Side-chain replacements in an antibody Fv modelled against a DUF6894 protein

The target is a DUF6894 domain-containing protein from Rhizobium: MLYYFNLCSDDWIDIDQQGVDLPTLEDARREADRAAREMVAELVLENRRIDGLRFEIADQDGNRLETVRFRDVIRFE

The starting Fv, numbered sequentially along each chain, is: VH: QVQLVQSGAEVKKPGASVKVSCKAFGYGSSSLRTHWVRQAPGQGLEWVGWINKYFGRTNYAQKFQGRVTMTRDTSISTAYMELSRLRSDDTAVYYCARQGLESSALDIWGQGTMVTVSS VL: DIQMTQSPSSVSASVGDRVTIACRASESISNKLNWYQQRPGKAPQLLIYAASNLQSGVPSRFSGSGSGTDFTLTINSLQPEDFATYYCQQYYTGRPTFGGGTKLEIK

Predicted structure:
Amino acid sequence: MLYYFNLCSDDWIDIDQQGVDLPTLEDARREADRAAREMVAELVLENRRIDGLRFEIADQDGNRLETVRFRDVIRFE
Amino acid sequence: QVQLVQSGAEVKKPGASVKVSCKAFGYGSSSLRTHWVRQAPGQGLEWVGWINKYFGRTNYAQKFQGRVTMTRDTSISTAYMELSRLRSDDTAVYYCARQGLESSALDIWGQGTMVTVSS
Amino acid sequence: DIQMTQSPSSVSASVGDRVTIACRASESISNKLNWYQQRPGKAPQLLIYAASNLQSGVPSRFSGSGSGTDFTLTINSLQPEDFATYYCQQYYTGRPTFGGGTKLEIK
Repeated sequence: MLYYFNLCSDDWIDIDQQGVDLPTLEDARREADRAAREMVAELVLENRRIDGLRFEIADQDGNRLETVRFRDVIRFE
Repeated sequence: QVQLVQSGAEVKKPGASVKVSCKAFGYGSSSLRTHWVRQAPGQGLEWVGWINKYFGRTNYAQKFQGRVTMTRDTSISTAYMELSRLRSDDTAVYYCARQGLESSALDIWGQGTMVTVSS
Repeated sequence: DIQMTQSPSSVSASVGDRVTIACRASESISNKLNWYQQRPGKAPQLLIYAASNLQSGVPSRFSGSGSGTDFTLTINSLQPEDFATYYCQQYYTGRPTFGGGTKLEIK
């Protein structure tokens, strides 16, 4: 199934027009989490804010299936 | 402080390929997309395509479909543009430019790479 | 793709003049338009984003306005360093396009 990974902030949205063919929504969430971790690492090095940034996973009709917030991909335990 | 540094000028024969690199330096070098824009001598700016930071997504201008490949190596903060089956009208300065996370503008540009295609 | 038409293609003006450059989109692009300045032999530089917002470090004599299909860049009190070519660029779609450019010549 095609999953669309829209990158969102409070002020703008970058719409994924291609999608990724993945077996399940769990796989899509895992991919979004990995991508967000890579971006968070770079933002931290650049001393930039990560709050408000998130991936919104959508289907081909634009229905939001899941949200992966950048602030939630960091482990503090 | 943020800077994009491109590889040096290239002289190629028709039919060859060229691969231009664009390395990001400094804090704030992170980007949503790296764009490639070219400018033939005495001409205007022509968008070639972009590559996203995440998922390796690309989008190419129609005229370059099938001849351009954009890639990135996140470990060294470098984007690449490879253009194949070169012809004389591909002679141009090729710029990389960053689309930042806070705006959809191309706010940081590389110095440009001259690619000359001549027989 | 969305076509961007700039006018005039060139303009000659004196230091201190007010200069207006127009950019027209082939369909509505809301306020999704950027302006770039390119000095001879240099890479383009972002001047204005989202139609009317000055990029950091850009002098206040520059301003942008418009929405929909019609946009303008205005330089109030032209300075010698403003000799350059100016490009508009839409980012309403995932396939950005540039205008043909306006060359500003200082007399």

All structures, and all judgements of whether binding rises, falls or holds, are computed rather than measured.

The first mutant is heavy-chain S29H/K53H. Ser29 hydrogen-bonds to target Glu46 through side chain and backbone, and Lys53 forms a salt bridge with target Glu42. For predicted binding, the pair is neutral and is not kept. His29 retains only the backbone bond and His53 has no lasting contact, suggesting that both lost side-chain interactions are dispensable.

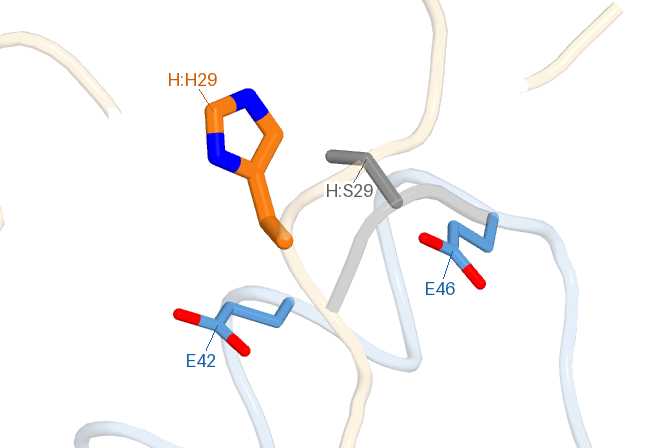
Heavy-chain S29H near target Glu42 and Glu46, with the old binder overlaid on the new pose (old side chain gray, new orange, target residues blue). Here and below, any dashes link polar atoms that lie close in one sampled model; the description keeps to bonds found in a majority of the models.

Heavy-chain K53F/L101D replaces the same lysine along with Leu101, which lies against target Trp12 and Leu43. The computed effect is unfavorable. No reliable pose emerges, so contacts cannot explain the loss, although a carboxylate may be costly beside these nonpolar residues.

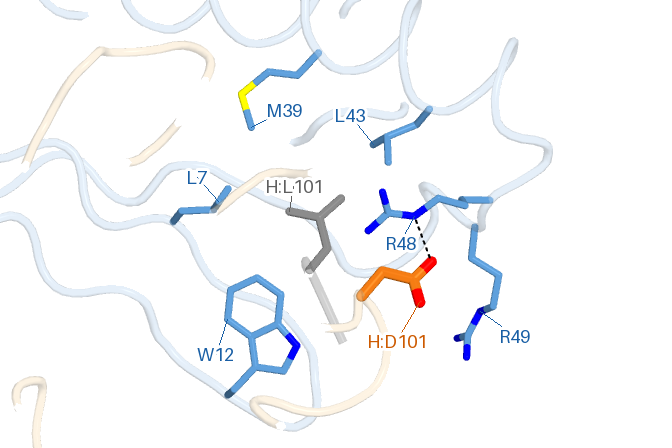
Heavy-chain L101D with target Trp12, Met39, Leu43 and their neighbours.

Heavy-chain E102K reverses a charge that pairs with target Arg48. The modelled complex remains about as stable, and the starting design stands. Lys102 rests on target Trp12 and bridges to Asp51, while heavy-chain Leu101 loses its backbone bond to Trp12. Either charge can apparently find a partner here.

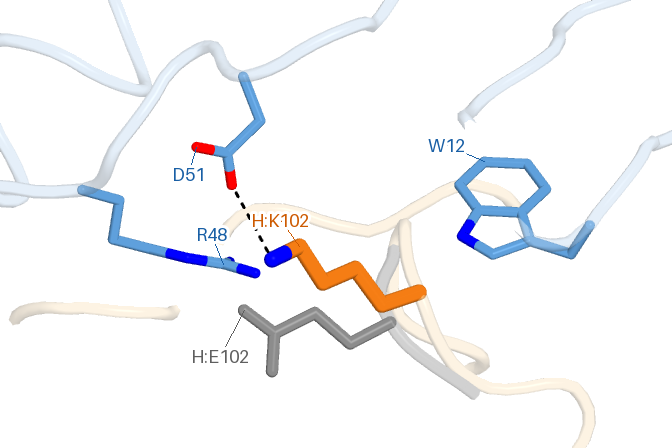
Heavy-chain E102K with target Trp12, Arg48 and Asp51.

Heavy-chain R57Q replaces an arginine that bridges to target Asp16, lies along Gln18, Gly19 and Val20, and hydrogen-bonds to the Gly19 backbone. It is predicted to enhance affinity greatly and becomes the best design so far. Gln57 hydrogen-bonds to Asp16 and Gly19 and still touches Gln18 and Val20. Heavy-chain Trp50 now meets target Gln18, and heavy-chain Tyr54 gains hydrogen bonds to target Arg34 and Glu42. Heavy-chain Arg98 no longer sits near the like charge of target Arg48, though the Leu101 backbone bond to target Trp12 is lost. The shorter, neutral amide probably lets the surrounding loops seat better.

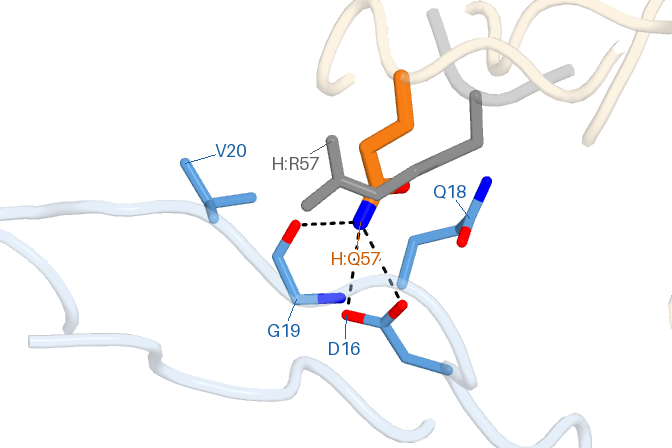
Heavy-chain R57Q with target Asp16, Gln18, Gly19 and Val20.

With R57Q carried forward, heavy-chain K53R/F55I alters the lysine paired with target Glu42 and a ring enclosed by target Phe5, Glu31, Ala32, Ala35 and Phe55. For predicted binding, this is highly detrimental. Arg53 keeps the salt bridge, but Ile55 reaches only Phe5, and heavy-chain Arg72 approaches the similarly charged target Arg34. An underfilled pocket is the likeliest cause, though neither replacement is tested alone.

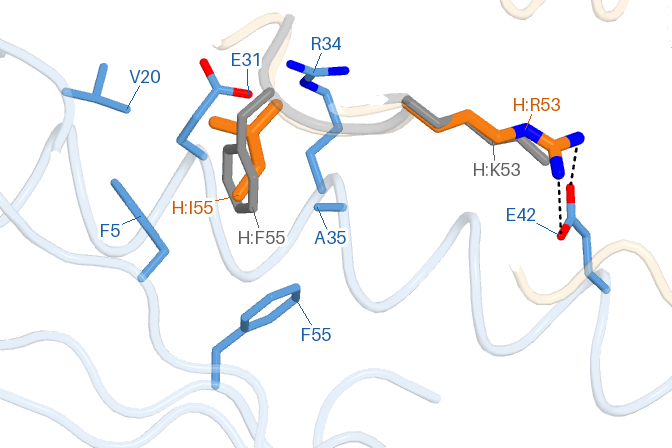
Heavy-chain K53R/F55I with target residues including Phe5, Ala35, Glu42 and Phe55.

Light-chain T93S trims a threonine that only grazes target Gln17. The computed effect is neutral, and threonine stays. Serine makes the same marginal contact, so the methyl group seems to contribute little.

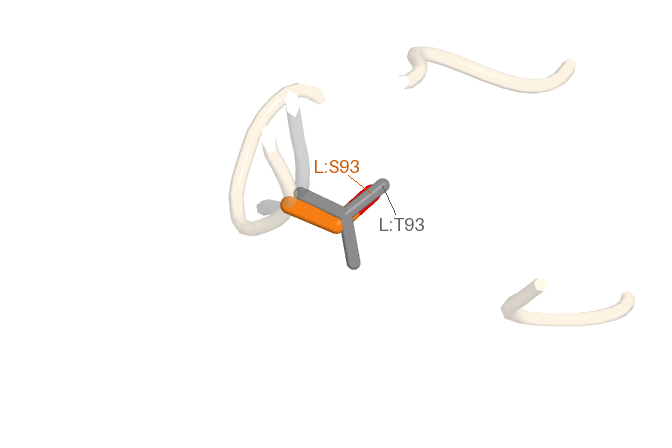
Light-chain T93S, with no target residue near enough to be drawn.

In heavy-chain N59T/E102V, the original asparagine brushes target Gln18, and the glutamate, in the best design so far, rests on target Trp12. With these replacements, the modelled complex weakens greatly. The Fv docks differently, with Thr59 making no stable contact and Val102 against target Val20 and Glu31. Two β-branched residues may disfavor the original loop shapes, but their effects cannot be separated.

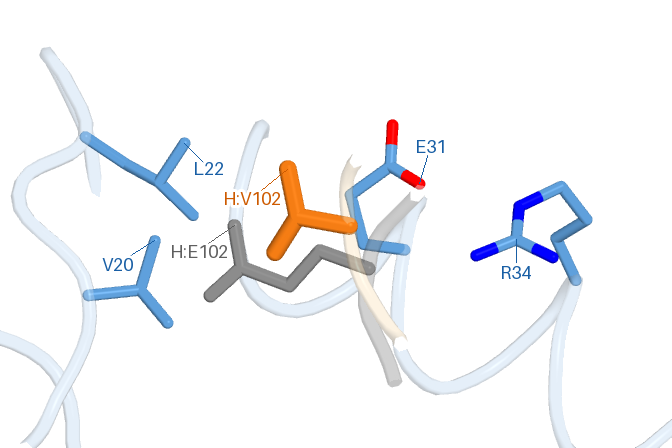
Heavy-chain E102V near target Val20 and Glu31, with the old binder overlaid on the new pose.

Heavy-chain L32K/F55Y changes a leucine touching target Leu7 and Asp14, and the ring in the pocket beside target Phe5. Compared with the best design so far, it is predicted to reduce affinity sharply. Without a trustworthy pose, one can only infer that burying a charge, a hydroxyl or both is costly.

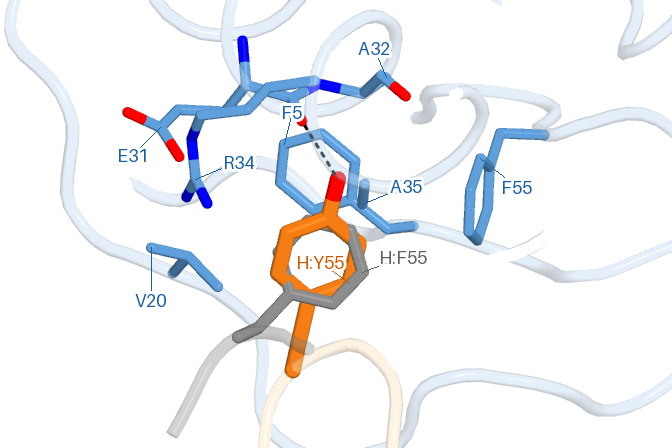
Heavy-chain F55Y with target residues including Phe5, Ala35 and Phe55.

Heavy-chain F55M/L101V replaces that ring and the leucine now contacting target Met39 and Leu43. For predicted binding, the combination is very harmful. The pose is again uncertain and offers no explanation, but methionine lacks a flat aromatic face and valine has less reach, so either could loosen the packing.

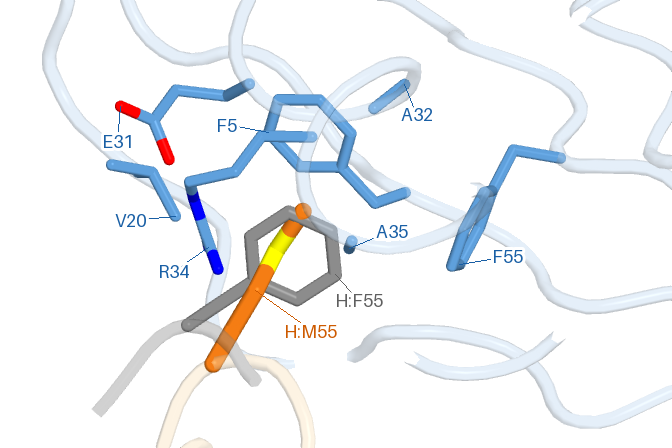
Heavy-chain F55M with target residues including Phe5, Glu31 and Ala35.

Heavy-chain N59S/E102D shortens the residues beside target Gln18 and Trp12, respectively. The computed effect is neutral, and neither is adopted. Ser59 still skims Gln18, while Asp102 stays on Trp12 and bridges to target Arg48, which also hydrogen-bonds to heavy-chain Ser30. These added polar contacts may only repay the cost of displacing water.

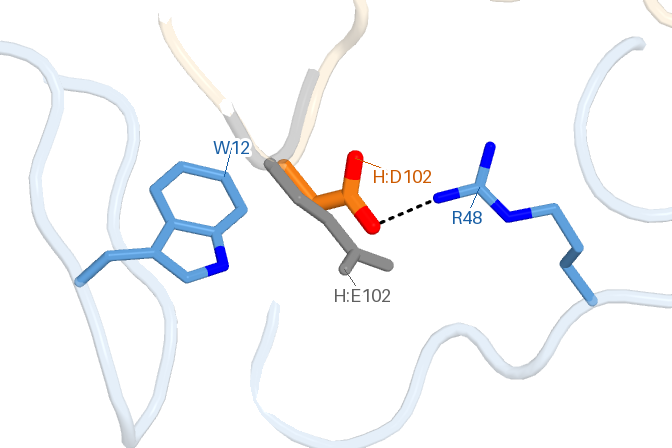
Heavy-chain E102D with target Trp12 and Arg48.

Heavy-chain G28N/L32N replaces a glycine that scarcely meets target Glu46 and the leucine against target Leu7 and Asp14. Owing to this pair, the modelled complex weakens. Asn32 hydrogen-bonds to Asp14 but leaves Leu7, and the Asn28 backbone bonds to Glu46. Elsewhere in the heavy chain, Ser29 gains contacts, but Ser30 loses its bonds to target Glu46 and Leu101 leaves target Met39. The new hydrogen bonds seem not to offset the lost nonpolar packing.

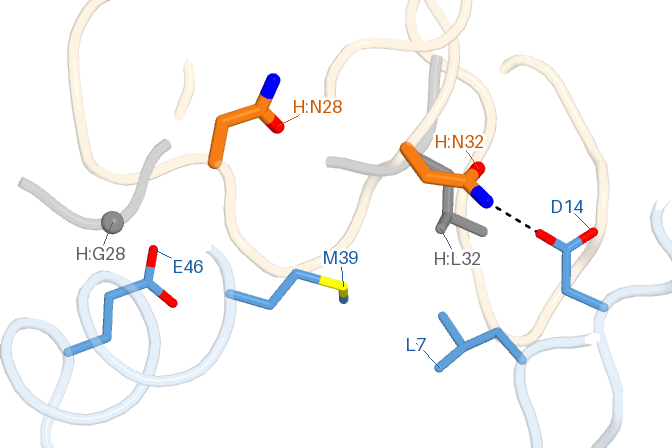
Heavy-chain G28N/L32N with target Leu7, Asp14, Met39 and Glu46.

Light-chain G94S adds a side chain where the glycine backbone hydrogen-bonds to target Gln17. It is predicted to preserve affinity and is not carried forward. Ser94 touches Gln17 and bonds through its side chain instead, apparently an even exchange.

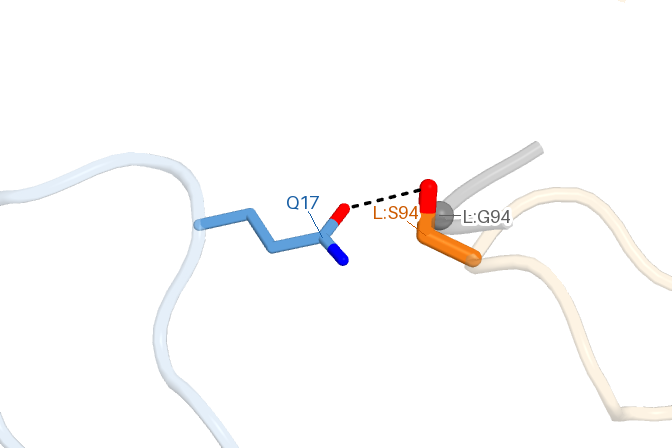
Light-chain G94S with target Gln17.

Heavy-chain L101Y/E102D changes the leucine on target Met39 and Leu43 and the glutamate on target Trp12. For predicted binding, the pair is detrimental. Tyr101 keeps both contacts and hydrogen-bonds to target Glu42, while Asp102 engages target Trp12 and Arg48. Heavy-chain Tyr54, however, loses its packing against Glu42. Since E102D is tolerated alongside N59S, the bulkier tyrosine is the likelier cause, perhaps by competing with Tyr54.

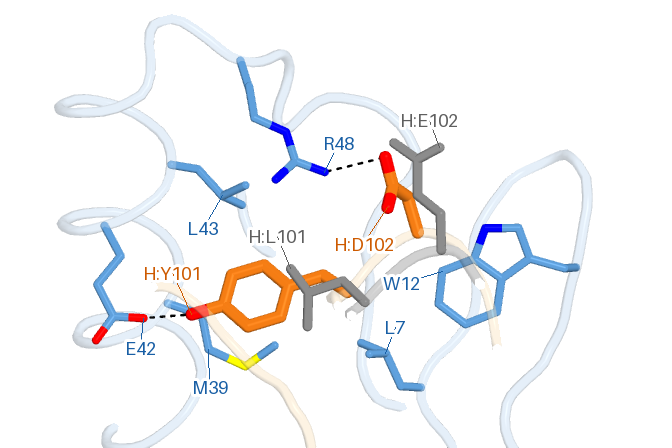
Heavy-chain L101Y/E102D with target residues including Trp12, Met39, Glu42 and Arg48.

Heavy-chain S30A/L32M replaces a serine bonded to target Glu46 through hydroxyl and backbone, and the leucine beside target Leu7 and Asp14. The computed effect is favorable, and both join R57Q in the best design so far. Ala30 keeps the backbone bond and meets target Leu43, while Met32 spans target Leu7 and Met39. Together they probably cover this hydrophobic surface more fully.

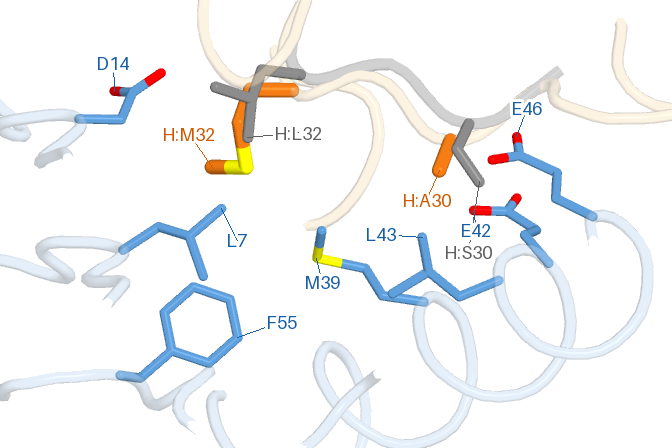
Heavy-chain S30A/L32M with target residues including Leu7, Met39, Leu43 and Glu46.

Heavy-chain G56P/S104H changes two residues with no persistent target contact. With this pair, the modelled complex strengthens, and both are kept. Pro56 rests on target Val20, while His104 lies against target Trp12 and Asp14 and hydrogen-bonds to the Ile13 backbone. The gain plausibly comes from a wider interface, with proline perhaps also stiffening its loop, although the share of each is unknown.

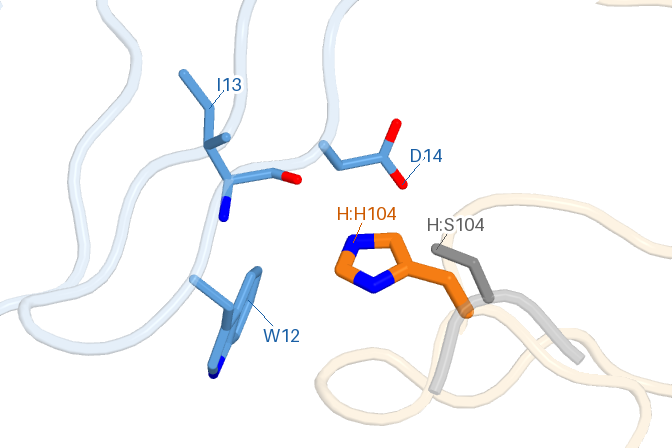
Heavy-chain S104H with target Trp12, Ile13 and Asp14.

The best design overall carries heavy-chain S30A/L32M/G56P/R57Q/S104H, has a confidently modelled interface and is predicted to bind far better than the start: VH: QVQLVQSGAEVKKPGASVKVSCKAFGYGSASMRTHWVRQAPGQGLEWVGWINKYFPQTNYAQKFQGRVTMTRDTSISTAYMELSRLRSDDTAVYYCARQGLESHALDIWGQGTMVTVSS VL: DIQMTQSPSSVSASVGDRVTIACRASESISNKLNWYQQRPGKAPQLLIYAASNLQSGVPSRFSGSGSGTDFTLTINSLQPEDFATYYCQQYYTGRPTFGGGTKLEIK

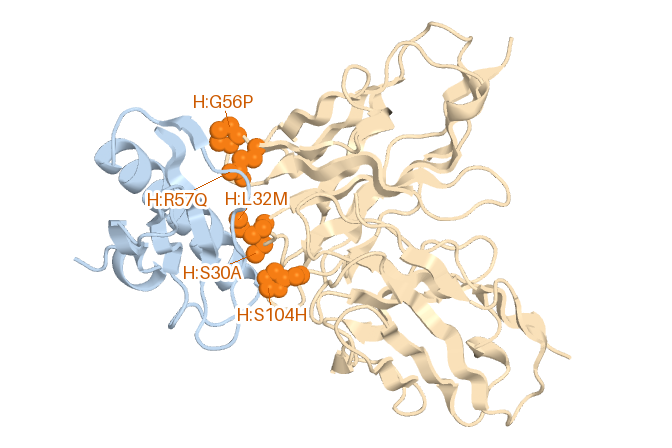
The whole final complex, with the target pale blue, the binder pale orange and side chains that differ from the start as orange spheres.

Against this target, the predictions favor an interface led by the heavy chain, especially CDR-H2. There, Phe55 fills the pocket lined by target Phe5, Ala35 and Phe55, Tyr54 lies along the target helix from Arg34 to Glu42, and glutamine, much preferred to arginine at position 57, hydrogen-bonds to the target loop at Asp16 and Gly19. Nonpolar heavy-chain Ala30, Met32 and Leu101 suit the patch formed by target Leu7, Trp12, Met39 and Leu43, while heavy-chain Pro56 and His104 together extend the contact with the target loop.

Heavy-chain positions 29 and 53 and light-chain positions 93 and 94 appear more permissive, and heavy-chain position 102 accepts either charge. With the caution that the evidence comes from paired replacements, the predictions argue against replacing heavy-chain Phe55, making heavy-chain position 32 polar, changing the size or charge of heavy-chain Leu101, or placing β-branched residues at both heavy-chain positions 59 and 102. They generally favor well-fitted nonpolar packing over additional salt bridges or hydrogen bonds gained at its expense.